# Fitting a helical minibinder to ribosomal protein L18e

The site on archaeal 50S ribosomal protein L18e posed a problem of mixed chemistry. Its nonpolar side chains lay beside hydrogen-bonding groups and charges of both signs. A binder had to cover the oily surface while compensating any polar groups it cut off from water.

Target sequence: MEKMKHGPENIQTLKLVTKLNKKKGLWRRVSEILCASRRRRPEMNVGRLARVTKAGDIAVLPGKLLSGGEIGHAVTIGCMGASAAAKKKVEAAKGKVVALAVLFEKHADGKGVRLLK

Starting minibinder, 66 residues long: GPGPDPEELEYDRRKLREYLELIAESAEDLAEAEDPEEARNTMRAFRFVMANFQDFLAFVVRRRAA

Predicted structure:
Amino acid sequence: MEKMKHGPENIQTLKLVTKLNKKKGLWRRVSEILCASRRRRPEMNVGRLARVTKAGDIAVLPGKLLSGGEIGHAVTIGCMGASAAAKKKVEAAKGKVVALAVLFEKHADGKGVRLLK
Amino acid sequence: GPGPDPEELEYDRRKLREYLELIAESAEDLAEAEDPEEARNTMRAFRFVMANFQDFLAFVVRRRAA
């Protein structure tokens, strides 16, 4: 008997997906990424976050933020998860790390939000 | 011990109810889709919910067979 490849998704993630899917544009694309294979969700180090963003940017990463590298400017980033070290680095640069649902609630129209992959 | 733990049964029941509520909501969204693009997008989300429901059921069955 083969092992289950993955356990079921957290129900809160499923609830988020159904809300995002009702949107057009950015949040629909986020929903599409979340509905795809879990293995295909992006993972991004703080160093890459720094290279692809500018101070004041609001970004969504439909995956995990990892702690490698450094960031020296403020970014508000919504993600599925972040290591404690990654969160500390972003906050030290005067940015914020929030859950995807929190970012969606504040920016439901998707205006000014960058999708990171 | 013999049979599932009562706390485990209660957890499973709550999760099943949560899934069924979400499935019902997703099905209503599909029924209310205004055009073919919205229907396709809603079906994608519905299939994702259903696949995860199936995984949960398999997990419960496997745990109780152990």

Every structure and outcome here came from computation, not from an assay. Each variant was made from the best design so far, called the reference, and compared with it. Replacements were carried forward only when a variant became the new reference.

## Polar contacts along both helices

With Glu18Gln in the binder's first helix, predicted affinity held about steady. Glutamate had only grazed target Ile11, whereas the neutral glutamine packed against it. The closer contact brought no evident benefit, and the starting design remained the reference.

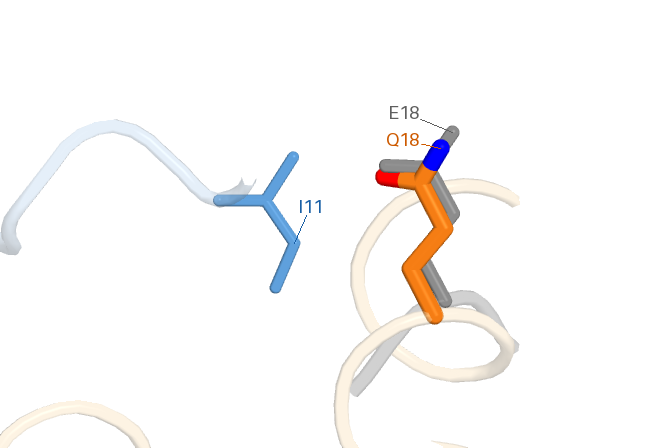
Glu18Gln beside target Ile11, with the old side chain in gray, the new one in orange and the target in blue. The close-ups each come from a single predicted structure, whose polar contacts are dashed; a bond that most other predictions lack is treated as absent in the text.

On the next prediction, Asn41Ser in the second helix made binding little different. Asparagine had hydrogen-bonded through its backbone to target Asn21 and rested against target Arg28. The smaller serine kept a hydrogen bond and packing with the same partners, which may explain the tie. The reference stayed.

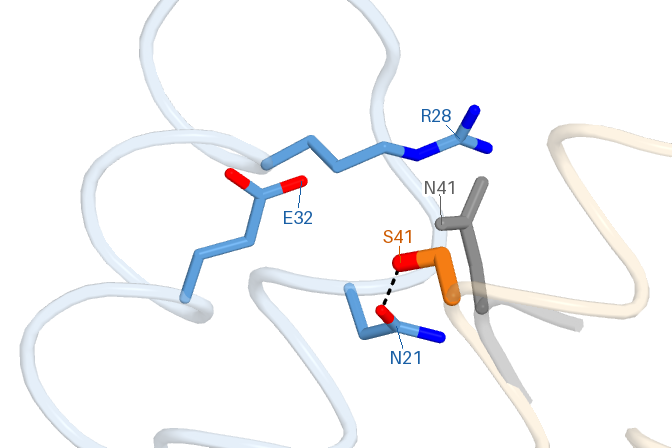
Asn41Ser with target Asn21, Arg28 and Glu32.

Computed affinity after Ser26Asn and Asn41Ser together was improved, and this variant became the reference. On the first helix, Ser26 had scarcely reached target Thr18, but the longer asparagine hydrogen-bonded to it. Binder Glu25 also settled against that threonine, while target Asn21 gained a hydrogen bond from binder Thr42 and lost one from binder Arg44. Since Asn41Ser alone had been neutral, the gain probably came from Asn26, by itself or in concert with the serine.

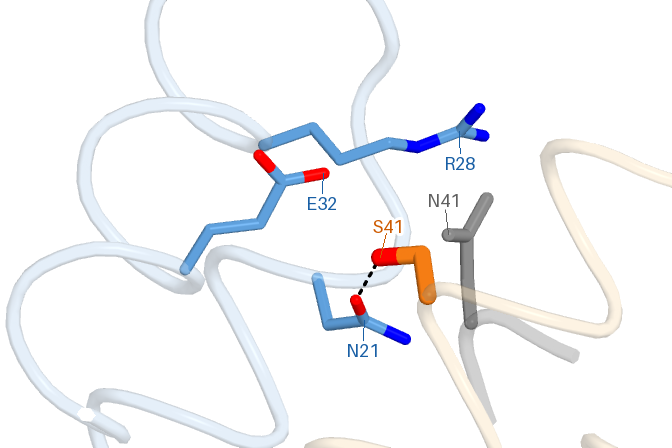
Asn41Ser, one of the paired replacements, with target Asn21, Arg28 and Glu32.

It seemed that Asn26Ala with Ser41Asp left predicted affinity far lower. Alanine could not keep the hydrogen bond to target Thr18, which also lost its packing with binder Leu22 and Glu25. Aspartate formed a salt bridge with target Arg28 but sat near the like charge of target Glu32, and binder Thr42 lost its bond to target Asn21. Either replacement could have been costly, and neither was kept.

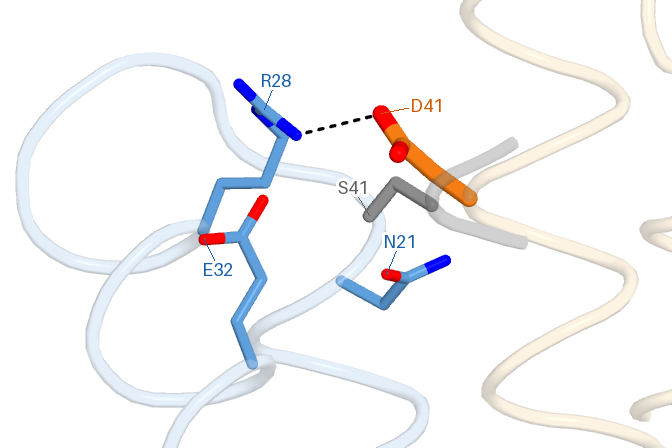
Ser41Asp with target Asn21, Arg28 and Glu32.

## The face of the second helix

The variant carrying Arg44His and Val49Leu had a looser modelled grip than the reference. Binder Arg44 had lain against target Glu32 and Cys35, forming a salt bridge with the glutamate. The shorter, mostly neutral histidine made no lasting contact. Leucine packed against target Leu14, which valine had only brushed, while binder Ala45 lost touch with target Asn21. The added packing apparently could not cover these losses.

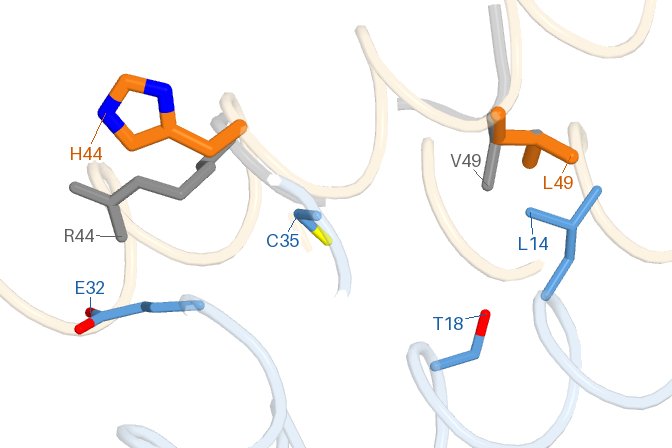
Arg44His and Val49Leu with target Leu14, Thr18, Glu32 and Cys35.

For Glu38Gln, the predicted consequence was that binding held, so the reference was unchanged. Both side chains merely skimmed target Arg28, suggesting that the charge had contributed little. Neighbouring binder Glu37 also gained a salt bridge to that arginine, which may have offset any small loss.

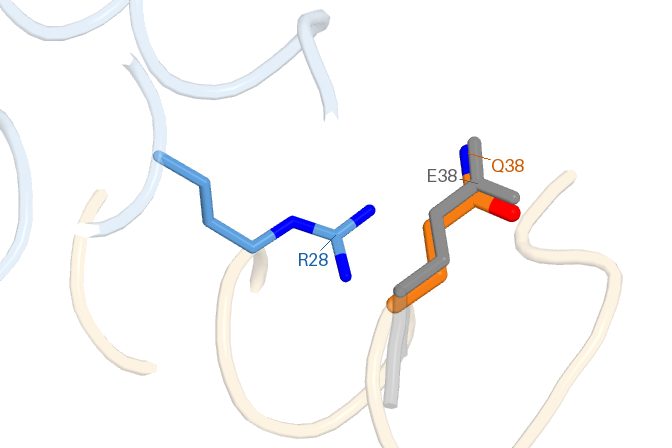
Glu38Gln beside target Arg28.

As a result of Glu38Ala and Ala45Met, computed affinity decreased. Binder position 38 remained at the fringe of target Arg28. At position 45, alanine had rested on target Asn21, whereas methionine reached target Val17, Thr18 and Cys35. Meanwhile, binder Phe48 lost contact with target Val17, and binder Asp29 lost its salt bridge to target Lys22. The long methionine may have crowded the interface, although it was not tested alone.

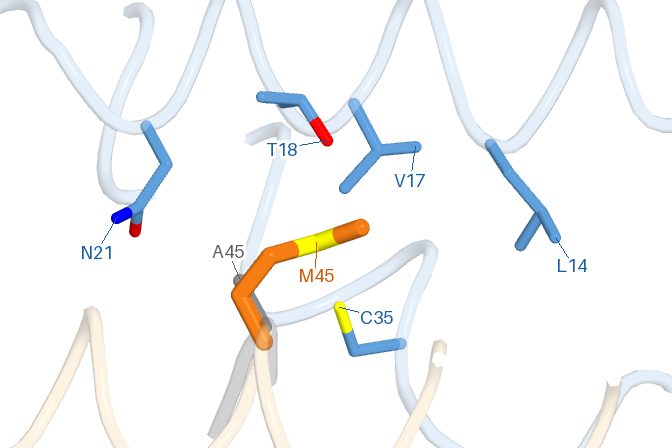
Ala45Met with target Leu14, Val17, Thr18, Asn21 and Cys35.

According to the prediction, Asn52Asp with Phe56Tyr made binding weaker. Aspartate preserved asparagine's hydrogen bond to the backbone of target Glu9 and its packing with target Glu9 and Leu14, and added target Pro8. Tyrosine lost phenylalanine's contact with that proline, though binder Val49 gained one with target Leu14. Placing an acid near a glutamate, or a hydroxyl on a packing ring, could each have carried a cost.

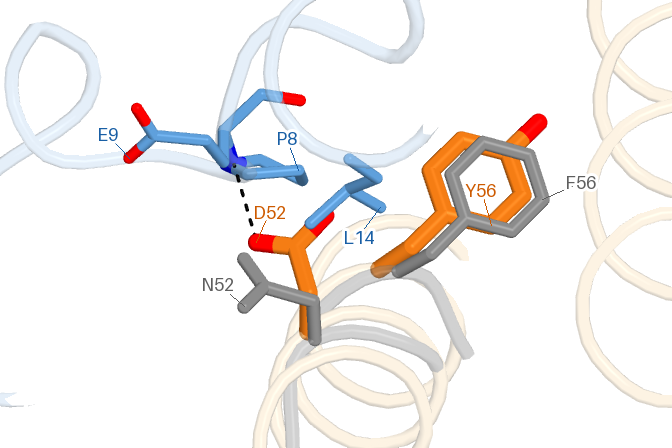
Asn52Asp and Phe56Tyr with target Pro8, Glu9 and Leu14.

## The nonpolar patch around target Leu14 and Val17

Expected affinity after Phe48Leu and Phe59Glu was reduced. The ring of binder Phe48 had spanned target Glu9, Leu14, Val17 and Cys35, of which leucine reached only Leu14 and Cys35. Glutamate at position 59 gave up a faint contact with target Pro8. Binder Arg44, Ala45 and Asp55 also lost packing, suggesting a poorer fit along the helix.

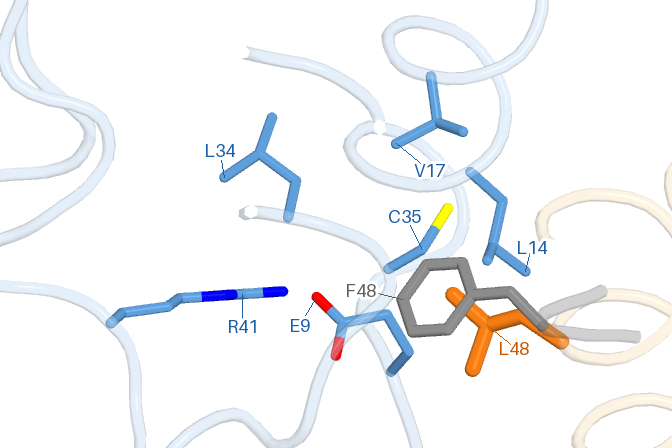
Phe48Leu with target Glu9, Leu14, Val17, Leu34, Cys35 and Arg41.

Phe48Ser alone appeared to leave modelled affinity lower. The small, polar serine made only glancing contact with target Leu14 and Cys35. This variant isolated position 48 and supported the inference that a broad nonpolar side chain was needed to cover the patch.

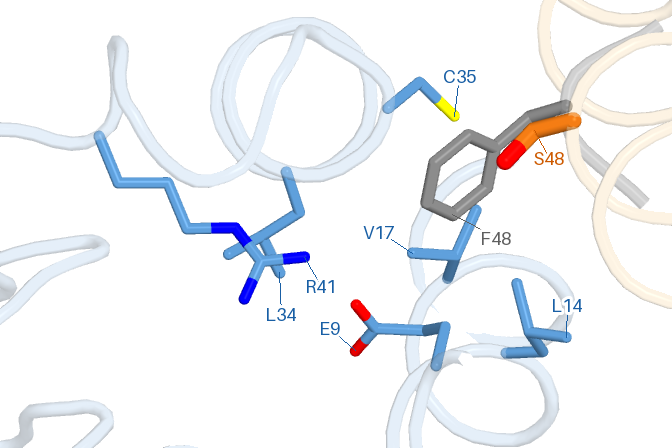
Phe48Ser with target Glu9, Leu14, Val17, Leu34, Cys35 and Arg41.

The Ala45Glu variant's predicted grip was looser than the reference's. Where alanine had simply touched target Asn21, glutamate packed against target Val17, Thr18 and Asn21 and hydrogen-bonded to the threonine and asparagine. These richer contacts did not explain the loss. Stripping water from a charged group may have cost more than the new bonds repaid.

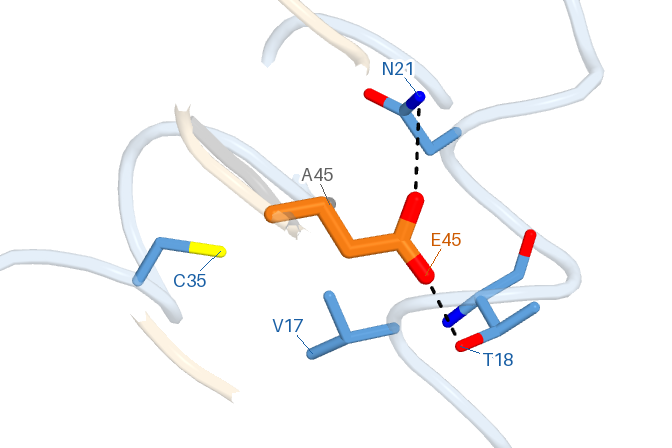
Ala45Glu with target Val17, Thr18, Asn21 and Cys35.

## Around target Ile11 and Glu32

For Leu22Asp with Ser41Lys, the computed consequence was much worse binding. On the first helix, Leu22 had nestled among target Ile11, Leu14, Lys15 and Thr18, and aspartate traded all that packing for a hydrogen bond to the threonine. Lysine formed a salt bridge with target Glu32 but approached the like charge of target Arg28, mirroring the earlier aspartate at position 41. Binder Thr42 again lost its bond to target Asn21. Lost packing and repulsion were both plausible causes.

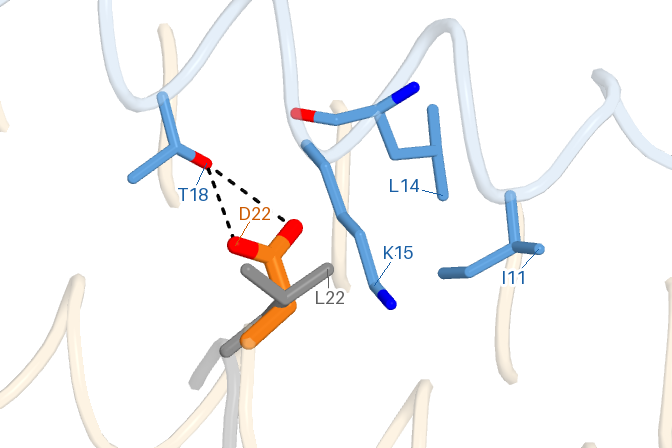
Leu22Asp with target Ile11, Leu14, Lys15 and Thr18.

As a result of Leu22Lys and Arg44Lys, predicted affinity fell sharply. The binder could not be placed reliably on the target, so no new contacts could be read. The variant had put a charge at the leucine's packing site and altered the partner of target Glu32 and Cys35, and the two effects could not be separated.

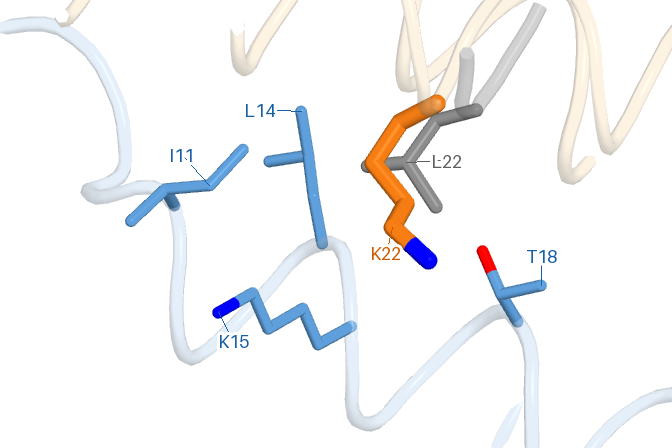
Leu22Lys with target Ile11, Leu14, Lys15 and Thr18.

In the prediction, Tyr19Thr on the first helix made binding stronger, and this variant became the reference. Tyrosine had packed against target Ile11 and Leu14, which threonine hardly touched. However, binder Lys15 gained a hydrogen bond to the backbone of target Glu9, and binder Glu18 came to rest against target Ile11. Removing the bulky ring may have let these neighbours approach.

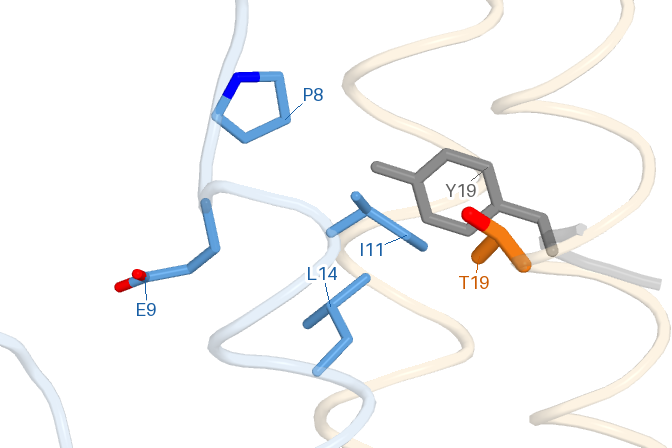
Tyr19Thr with target Pro8, Glu9, Ile11 and Leu14.

## The middle and ends of the second helix

Modelled affinity after Val49His and Arg63Phe was greatly reduced. Binder Val49 had lightly touched target Thr18, as binder Arg63 had target Lys5. The variant yielded no trustworthy bound arrangement, so contacts could not explain the drop. A polar ring might have fitted poorly beside the nonpolar patch, but the other replacement could also have been responsible.

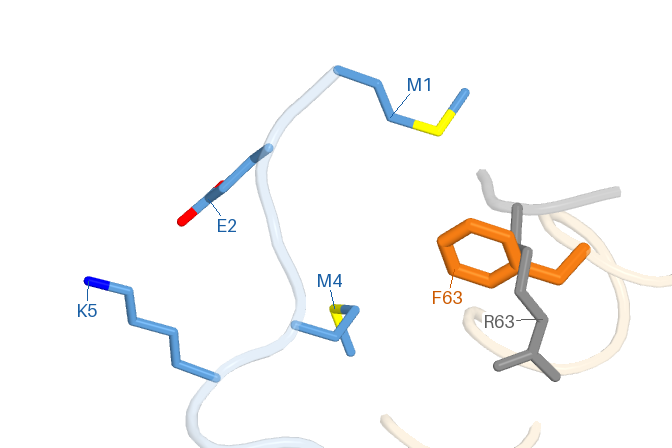
Arg63Phe with target Met1, Glu2, Met4 and Lys5.

It seemed that Glu38Asp with Ala45Val left predicted affinity higher, and both were carried forward. Although shorter than glutamate, aspartate turned a marginal contact into salt bridges with target Lys24 and Arg28. Valine kept alanine's contact with target Asn21 and added target Val17, perhaps filling space without methionine's length or glutamate's charge. Binder Ser41 also gained a hydrogen bond to target Arg28. Neither replacement was tested alone, so the credit belonged to the pair.

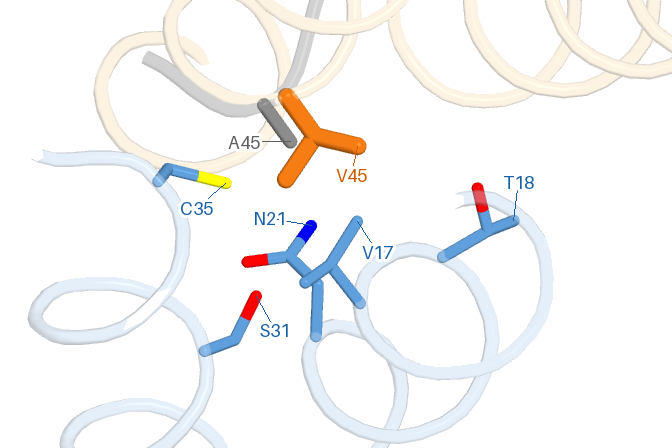
Ala45Val with target Val17, Thr18, Asn21, Ser31 and Cys35.

## The whole interface

That variant was the best overall, with far better predicted binding than the start. It carried Tyr19Thr, Ser26Asn, Glu38Asp, Asn41Ser and Ala45Val.

Final sequence: GPGPDPEELEYDRRKLRETLELIAENAEDLAEAEDPEDARSTMRVFRFVMANFQDFLAFVVRRRAA

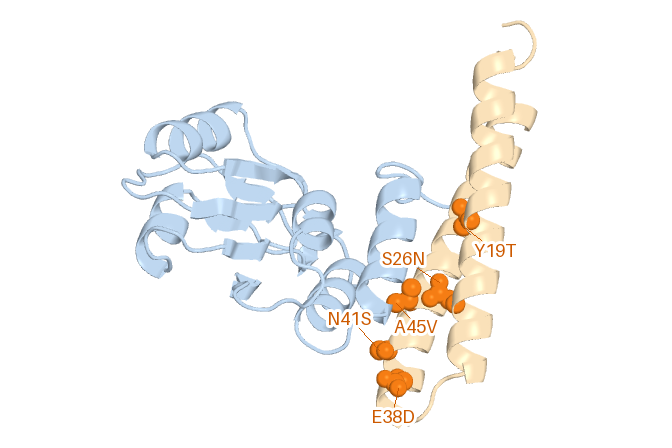
The final complex, with the target in pale blue, the binder in pale orange and side chains that differ from the start as orange spheres.

The predictions favored a nonpolar centre on the binder: an aromatic ring at position 48, leucine at 22 and a compact side chain such as valine at 45, together covering target Leu14, Val17 and Cys35. At binder position 19, the smaller threonine was preferred to tyrosine.

Around that centre, the favored design offered hydrogen bonds from Asn26 to target Thr18, from Ser41 and Thr42 to target Asn21, and from Lys15 and Asn52 to the backbone of target Glu9. Binder Asp38 met target Lys24 and Arg28, binder Arg44 lay along target Glu32, and binder Phe56 covered target Pro8.

The predictions argued most directly against a small polar residue at binder position 48 and an acid at 45. Charges at 22 or 41, methionine at 45 and replacements of Arg44 also fared poorly, though only tested in pairs. Added contacts did not ensure better predicted binding, which appeared to depend on each side chain's size and charge suiting all its neighbours.